Interviewer: The target is a DUF6970 domain-containing protein from Hymenobacter.

Its sequence is: MKRTLTLIMLGTLGLNACKKDEVTEDIPGCITQEVEAFTVNSTCKTTGLTTGASVKQYRFQNDLVYVFDEGSCQAGFSLVYNQKCEGIGSLGGFAGSTKINGESFSKAEFMRTIWQN

The starting minibinder is: SEQALEYKVRFAEKAVKGAEKAGDLEQVLNTYLYVLFLLGQVEALGKDTAFHREIRRRHRRSLRRLERIYRRLLAA

Predicted starting complex, target first:
């Protein structure tokens, strides 16, 4: 009886440790909702000559942020949102913006691609 | 499409508001350049709807605000 319960609990913990490739539980629900809207409205597709729209997760300033990239169809603008679904700035575009909150985004650590068109 | 442009304008405006709250005035200006770019695409559609008029009015007010912010940055 007790041995069986222990095995069940250990198995559950092991599953949590092995789910790194599917880190969807770390994405706030409000970000998931925004990704759904973004995919409907951002139609730039990756081709041999065009970089399509995407949403990518980064670690920046000890926080997770989400870069909503419109791709080359929209002059290379990207909007950046944090874990609270608050916009914190933009990257690229005509001005070639590279800093958010006073720090270069080149220091951000790429985590994963949430969606790619 | 007009619906996609409306979405993108509203989405970019959230980023402007966030930059304002953070006090990141360079990002307020840079992100608003994207909003103006999107508005230019709206104007290229040649429509004179209530939506287009509202967006233009809001952005004129916001440009005046951004000008005041820019002057404060130069004075600092």
């Amino acid at each position: 009886m007790k041995r069986t319960l222990t095995l069940i609990m250990l198995g559950t913990l092991g599953l949590n440790a092995c789910k790194k490739d599917e880190v969807t539980e770390d994405i706030p629900g409000c970000i998931t909702q925004e990704v759904e809207a973004f995919t409907v409205n951002s139609t730039c597709k990756t081709t041999g000559l065009t970089t399509g729209a995407s949403v990518k997760q980064y670690r920046f300033q000890n926080d997770l942020v989400y870069v909503f990239d419109e791709g080359s169809c929209q002059a290379g603008f990207s909007l950046v949102y944090n874990q609270k679904c608050e916009g914190i700035g933009s990257l690229g575009g005509f001005a070639g913006s590279t800093k958010i909150n006073g720090e270069s985004f080149s220091k951000a650590e790429f985590m994963r691609t949430i969606w790619q068109n | 499409s007009e619906q996609a442009l409306e979405y993108k304008v509203r989405f970019a405006e959230k980023a402007v508001k966030g930059a304002e709250k953070a006090g990141d005035l360079e990002q307020v200006l840079n992100t608003y350049l994207y909003v103006l770019f999107l508005l230019g695409q709206v104007e290229a559609l040649g429509k004179d709807t209530a939506f287009h008029r509202e967006i233009r009015r809001r952005h004129r007010r916001s440009l005046r605000r951004l000008e005041r912010i820019y002057r404060r940055l130069l004075a600092a």

Designer: All structures and binding effects described here are computed, with none measured in an experiment.

Interviewer: What does the first mutation, p.Val9Ala, do?

Designer: Val9, in the binder's first helix, has no lasting contact with the target. The mutant is predicted to bind much more weakly. Alanine makes no steady contact either, but binder Tyr7, Ala15 and Asp24 lose hydrogen bonds. Valine may support the binder's own fold, so the starting design remains the parent sequence.

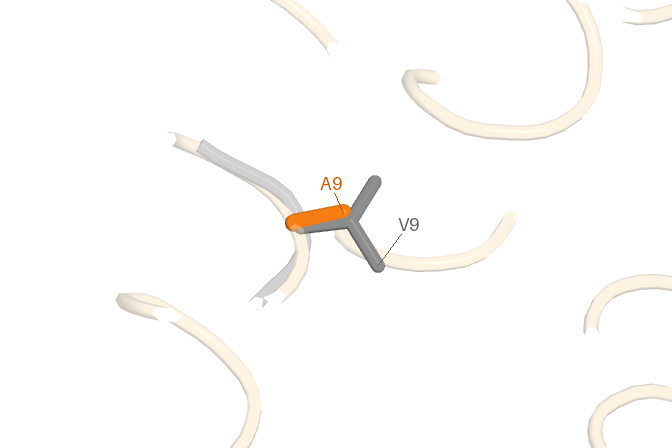
The p.Val9Ala site has the old side chain in gray and the new in orange, with no target residue, blue in these close-ups, near enough to draw. Only one of the repeated predictions is pictured each time, with dashes for its possible hydrogen bonds; the text counts only contacts that most of the models share.

Interviewer: What about p.Leu45Gln, in the second helix?

Designer: Binder Leu45 does not engage the target, and predicted binding is essentially unchanged. Glutamine also stays out of the interface, which probably explains the tolerance. Leucine is retained.

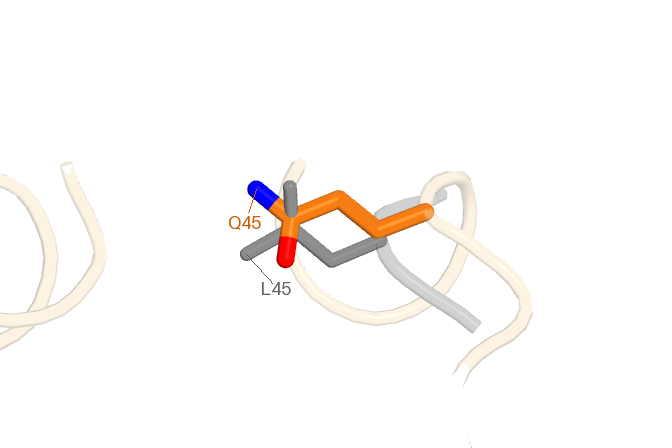
The p.Leu45Gln site is shown, with no target residue nearby.

Interviewer: And p.Ala19Glu, in the first helix?

Designer: Binder Ala19 only grazes target Gly87 and Ile88. Predicted binding is greatly reduced. Glutamate reaches target Gly89 and hydrogen-bonds to the Ser90 backbone, but binder Lys14 and Ala15 lose contacts with target Tyr81. A large, charged group may fit poorly here despite making new contacts, and it is not kept.

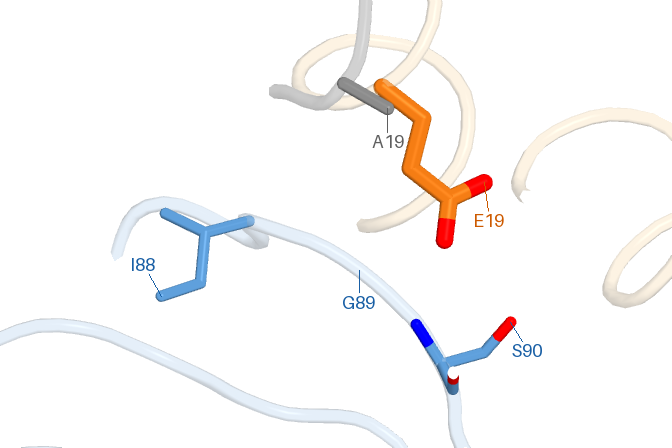
The p.Ala19Glu site appears with target Ile88, Gly89 and Ser90.

Interviewer: How does p.Asp24Gln fare?

Designer: Asp24, in the loop after the binder's first helix, hydrogen-bonds to the backbone of target Asn101. The mutant is predicted to bind far more weakly and is dropped. Its placement on the target is too uncertain to describe. Perhaps the short aspartate both anchors and shapes the loop.

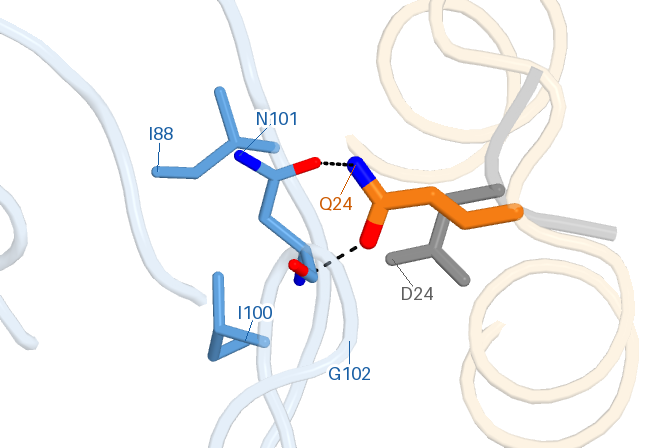
Target Ile88, Ile100, Asn101 and Gly102 are drawn around p.Asp24Gln.

Interviewer: What happens with p.Arg56Lys, in the third helix?

Designer: Binder Arg56 has no stable partner on the target. Predicted binding stays about the same. Lysine preserves the positive charge and likewise finds no partner, so the swap probably disturbs little. The parent sequence stands.

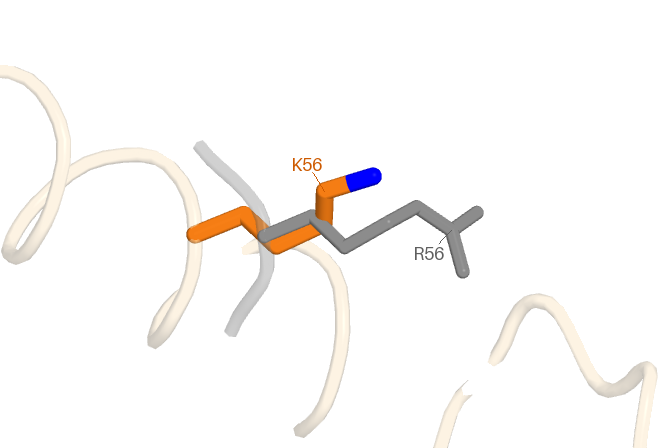
The p.Arg56Lys site is shown, with no target residue in drawing range.

Interviewer: What about p.Gln27Lys, in the second helix?

Designer: Binder Gln27 lies against target Gly89, Ser90 and Ile100. It hydrogen-bonds to the target's Ser90 and Lys99 backbone and to its Ser90 and Ser97 side chains. With lysine, predicted binding is sharply reduced, and no reliable bound arrangement emerges. Glutamine's amide both donates and accepts hydrogen bonds, whereas lysine only donates, which may leave this site unsatisfied. Glutamine stays.

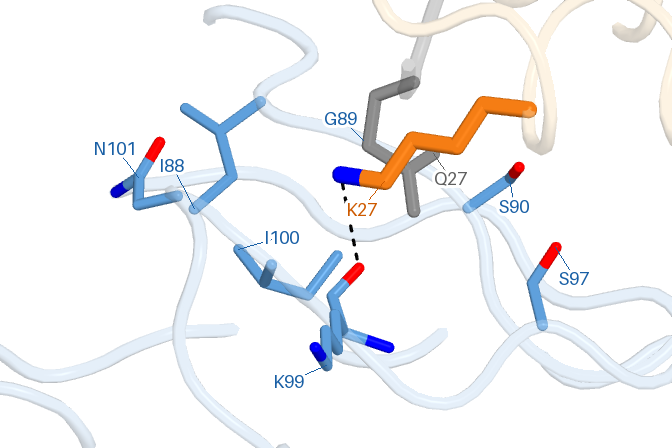
The p.Gln27Lys site appears with target residues including Gly89, Ser90, Ser97, Lys99 and Ile100.

Interviewer: And p.Tyr34Thr, further along that helix?

Designer: Binder Tyr34 rests on target Phe77 and Leu79. The mutant is predicted to bind more weakly. Threonine still meets Phe77 but loses Leu79, suggesting that it is too small to cover this hydrophobic patch. It is not carried forward.

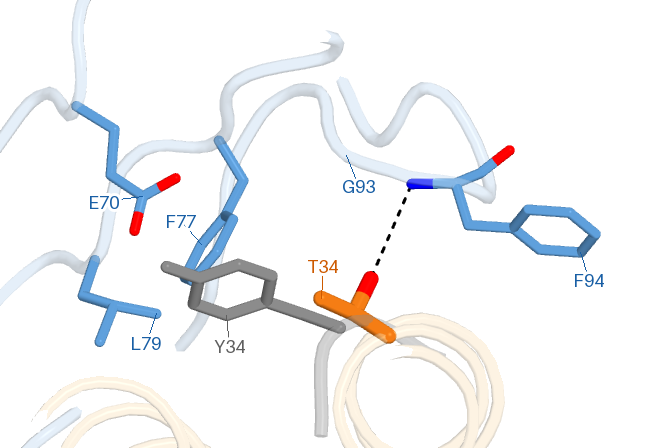
Target Glu70, Phe77, Leu79, Gly93 and Phe94 surround p.Tyr34Thr.

Interviewer: What does p.Lys8Tyr do, in the first helix?

Designer: Binder Lys8 lies against target Glu70 and forms a salt bridge with it. The mutant is predicted to bind much more tightly and becomes the parent sequence. Tyrosine touches both Glu70 and Asn41 on the target, hydrogen-bonding to the former's side chain and the latter's backbone. Binder Phe11 and Ala15 also gain contact with target Phe77, although binder Tyr7 loses hydrogen bonds. Replacing lysine with a bulky, uncharged residue may let the helix settle better.

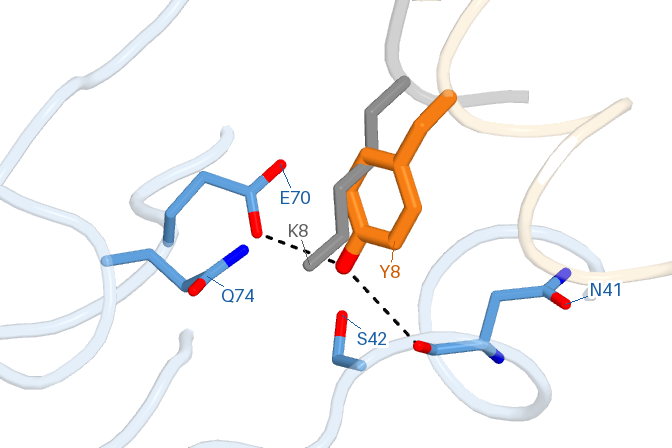
The p.Lys8Tyr site appears with target Asn41, Ser42, Glu70 and Gln74.

Interviewer: How does that parent sequence respond to p.Asn30Gly?

Designer: Asn30, in the binder's second helix, now touches target Phe77 and Ala95. It hydrogen-bonds to target Ser90 and Ser97 and to the backbone of Gly92, Phe94 and Ala95. Predicted binding is reduced with glycine, which only brushes Phe77 and Ala95. Losing the polar network is the likely cost, and glycine may also loosen the helix. Asparagine is retained.

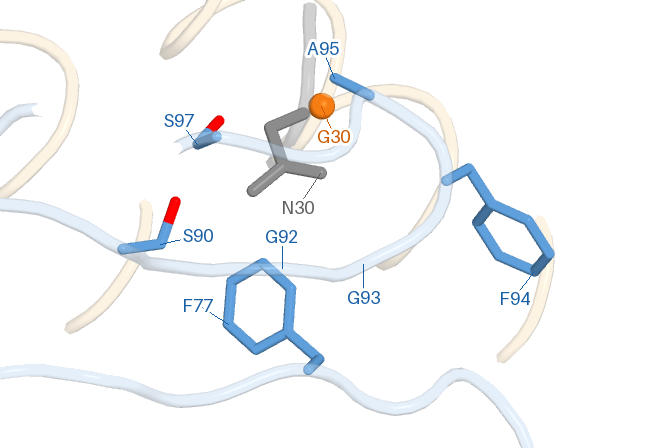
The p.Asn30Gly site is drawn with target residues including Phe77, Ser90, Gly92, Ala95 and Ser97.

Interviewer: What about p.Gln27Glu?

Designer: Binder Gln27 still sits against target Gly89 and Ser90, with hydrogen bonds to Ser90 and the Lys99 backbone. The mutant is predicted to bind far more weakly and is set aside. Glutamate keeps the Ser90 bonds but loses the one to Lys99. It has nearly the same shape as glutamine, so the missing hydrogen-bond donor or the added charge is probably responsible.

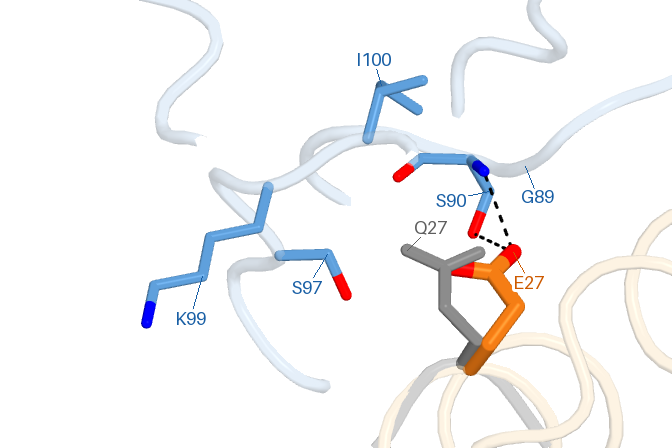
Target Gly89, Ser90, Ser97, Lys99 and Ile100 surround p.Gln27Glu.

Interviewer: And p.Asn30Met?

Designer: This replaces the binder asparagine that bonds to the target's stretch from Ser90 to Ser97. Predicted binding is greatly reduced, and the complex is too uncertain for contacts to be assigned. Like glycine, methionine lacks the amide, and its bulk may additionally crowd the target loop. The parent sequence stays as it is.

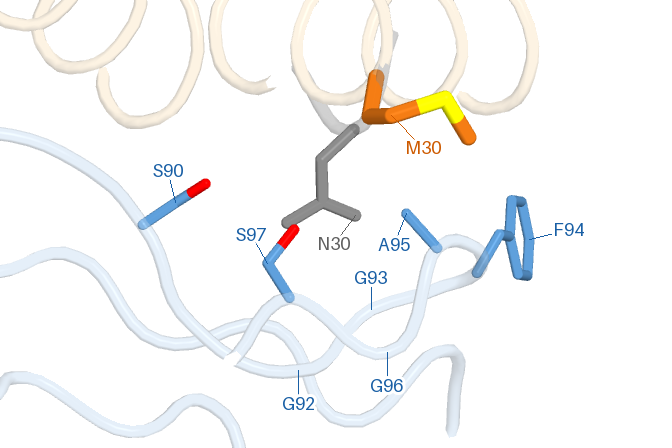
The p.Asn30Met site appears with target Ser90 and Gly92 through Ser97.

Interviewer: What comes of p.Lys21Arg, in the first helix?

Designer: Binder Lys21 forms a salt bridge with target Glu86 and leans on Ile88. Predicted binding is about the same. Arginine instead lies against Glu86 and hydrogen-bonds to the target's Gly87 backbone, apparently an even trade. Lysine stays.

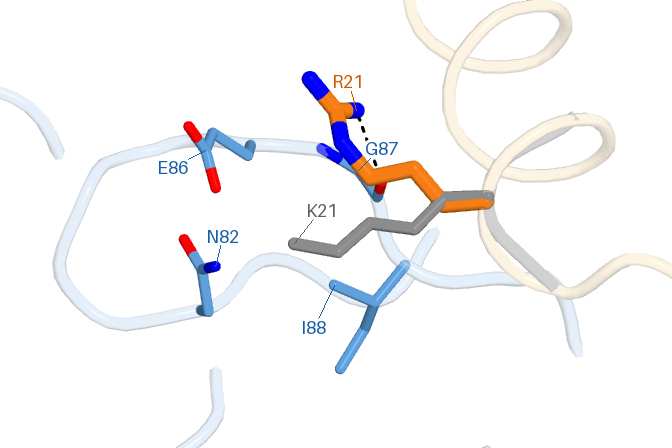
Target Asn82, Glu86, Gly87 and Ile88 are drawn around p.Lys21Arg.

Interviewer: How about p.Phe11Arg, in the same helix?

Designer: Binder Phe11 contacts target Phe38, Glu70, Phe77 and Leu79. Predicted binding is improved, and Arg11 joins Tyr8 in the parent sequence. Arginine keeps the Leu79 contact, forms a salt bridge with Glu70 and hydrogen-bonds to the backbone of target Phe68 and Phe77. Meanwhile, binder Tyr8 lets go of Glu70 and binder Tyr34 settles against it. Arginine probably suits this mixed site because its hydrocarbon stem can cover a greasy surface while its charged tip reaches oxygen atoms.

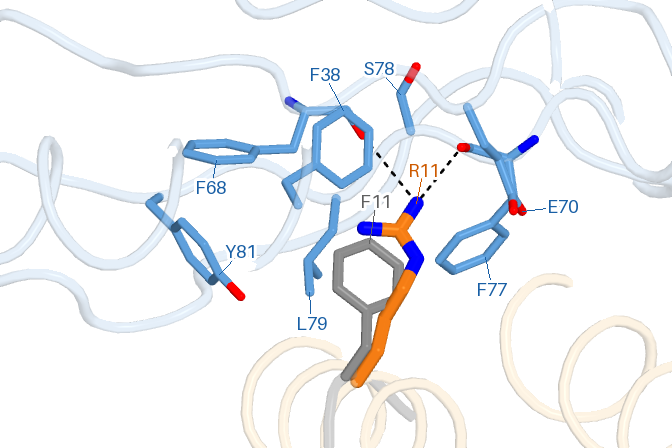
The p.Phe11Arg site appears with target residues including Phe38, Phe68, Glu70, Phe77 and Leu79.

Interviewer: What does p.Tyr34Phe do from there?

Designer: Binder Tyr34 now hydrogen-bonds to target Glu70 and lies against Glu70, Ala75 and Phe77. Without its hydroxyl, the design is predicted to bind more weakly. The ring still touches Glu70 and Phe77, but the hydrogen bond and Ala75 contact disappear, as does binder Arg11's bond to the Phe77 backbone. Together with the threonine step, this suggests that both ring and hydroxyl matter. Tyrosine is retained.

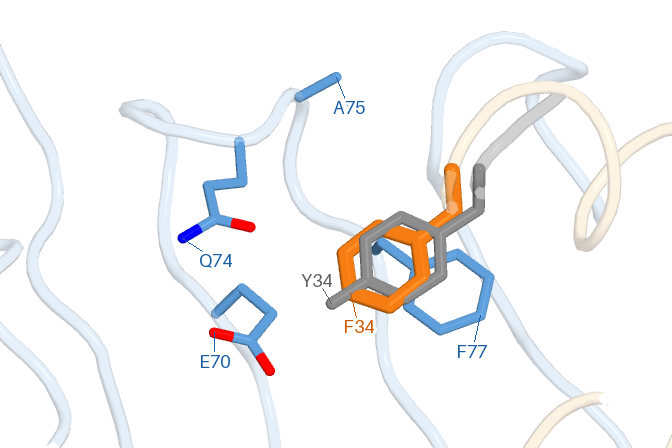
Target Glu70, Gln74, Ala75 and Phe77 surround p.Tyr34Phe.

Interviewer: And p.Ala22Tyr, in the first helix?

Designer: Binder Ala22 scarcely reaches target Ile88. The mutation leaves predicted binding essentially unchanged and is not kept. Tyrosine rests on Ile88 and hydrogen-bonds to target Glu86, so the contacts alone do not explain the lack of gain.

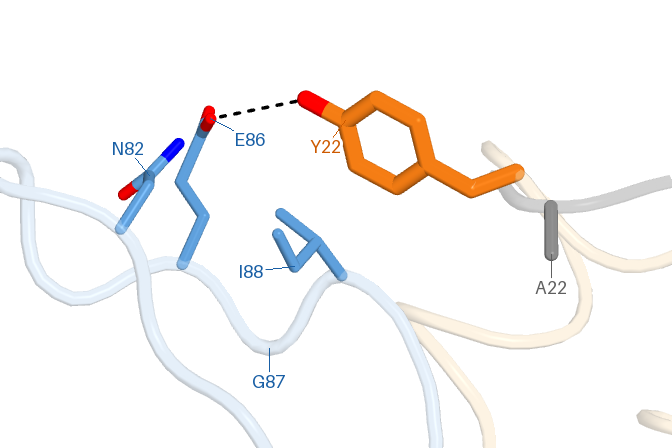
The p.Ala22Tyr site appears with target Asn82, Glu86, Gly87 and Ile88.

Interviewer: What does p.Lys21Arg do now that the binder has Arg11?

Designer: Binder Lys21 still pairs with target Glu86 and touches Ile88. Predicted binding is again about level. Arginine makes the same exchange for Glu86 packing and a bond to the target's Gly87 backbone, suggesting that either long, positive side chain serves. Lysine remains.

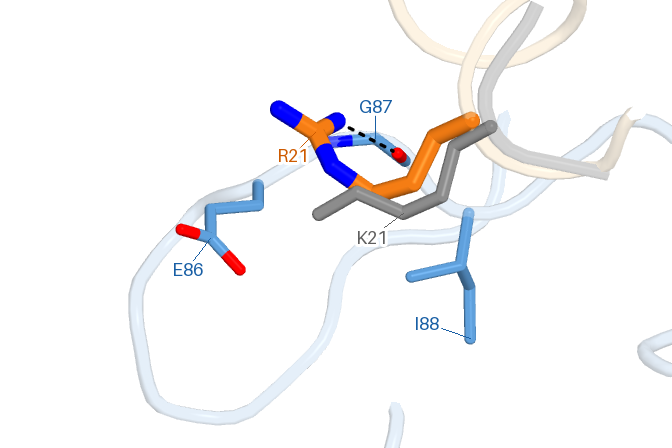
Target Glu86, Gly87 and Ile88 are drawn around p.Lys21Arg.

Interviewer: What about p.Tyr8Leu?

Designer: In this parent sequence, binder Tyr8 hydrogen-bonds to the backbone of target Asn41. Predicted binding is roughly unchanged with leucine, although it makes no persistent target contact. That bond therefore seems dispensable once binder Arg11 engages target Glu70, and the earlier gain may partly reflect removing lysine. Tyrosine stays.

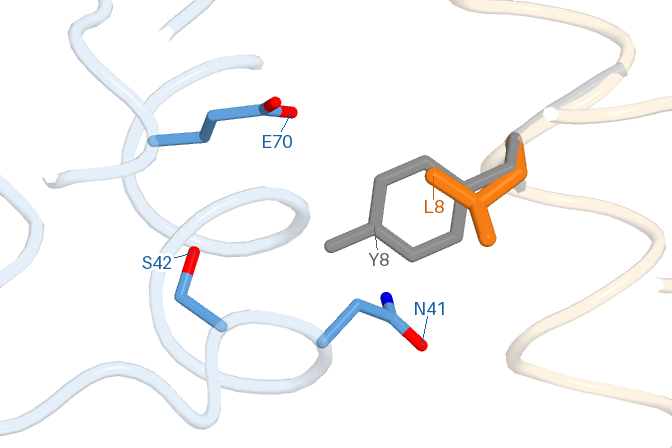
The p.Tyr8Leu site appears with target Asn41, Ser42 and Glu70.

Interviewer: How does p.Gln3Arg fare, early in the first helix?

Designer: Binder Gln3 only skims target Val40 and Asn41. Predicted binding shows no clear change. Arginine just brushes Asn41, so the position is probably too peripheral to matter much, and glutamine is kept.

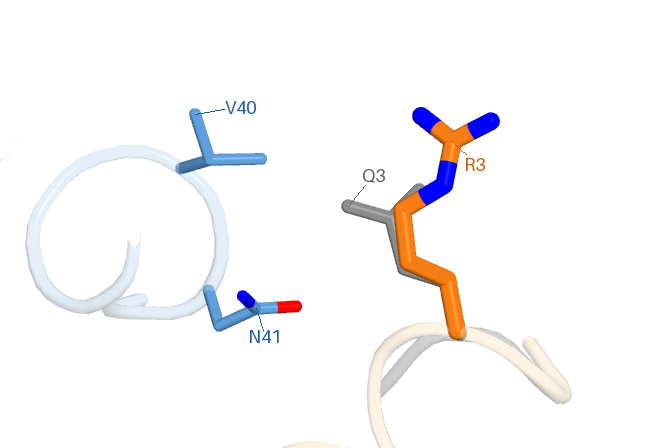
Target Val40 and Asn41 are drawn beside p.Gln3Arg.

Interviewer: And p.Gln27Leu?

Designer: Binder Gln27 lies against target Gly89 and Ser90 and hydrogen-bonds to Ser90 and the Lys99 backbone. The mutant is predicted to bind much more weakly and is dropped. Leucine preserves the packing but makes none of those bonds. As with lysine and glutamate, the likely problem is losing a neutral group that both donates and accepts hydrogen bonds.

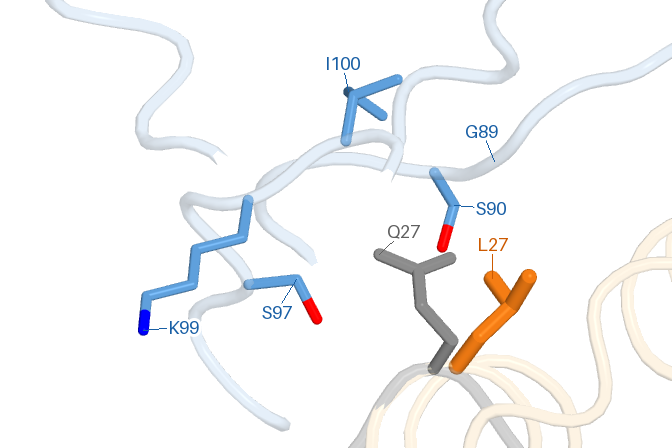
The p.Gln27Leu site appears with target Gly89, Ser90, Ser97, Lys99 and Ile100.

Interviewer: Which design comes out best overall?

Designer: The one carrying p.Lys8Tyr and p.Phe11Arg. It is predicted to bind much more tightly than the starting design, with a confidently modelled interface.

Its sequence is: SEQALEYYVRRAEKAVKGAEKAGDLEQVLNTYLYVLFLLGQVEALGKDTAFHREIRRRHRRSLRRLERIYRRLLAA

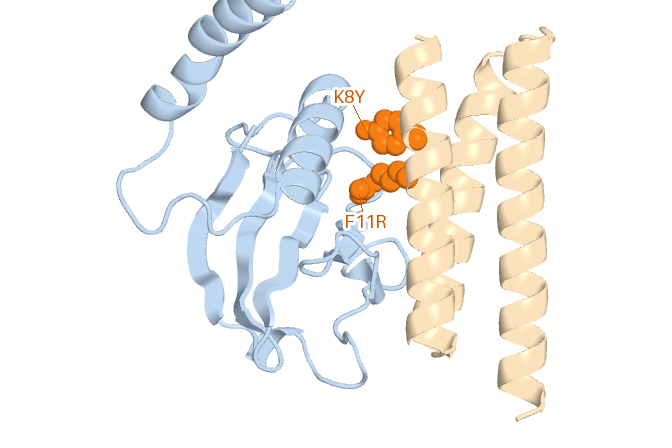
The whole final complex shows the target in pale blue and the binder in pale orange, with side chains that differ from the start as orange spheres.

Interviewer: What does this target want from a binder?

Designer: The predictions favor precise polar contacts around the hydrophobic patch at target Phe77 and Leu79. On the binder's second helix, that means the amides of Gln27 and Asn30, which bond to target Ser90 and nearby loop backbone, and tyrosine at position 34, which spans target Phe77 and Glu70. On the first helix, they favor arginine at position 11 to pair with target Glu70, and a bulky, uncharged residue at position 8, where leucine does about as well as tyrosine once Arg11 is present. Either lysine or arginine suits binder position 21, beside target Glu86.

Binder Tyr7, Ala15, Leu33 and Phe37 supply further packing, while Lys14 and Gln41 meet target Glu34 and Gln74, respectively, though no step tests these positions.

The predictions argue against replacing the binder's amides at 27 and 30, trimming Tyr34, putting glutamate at 19 or exchanging Asp24 for glutamine. They also disfavor shrinking binder Val9, even though it has no steady contact with the target.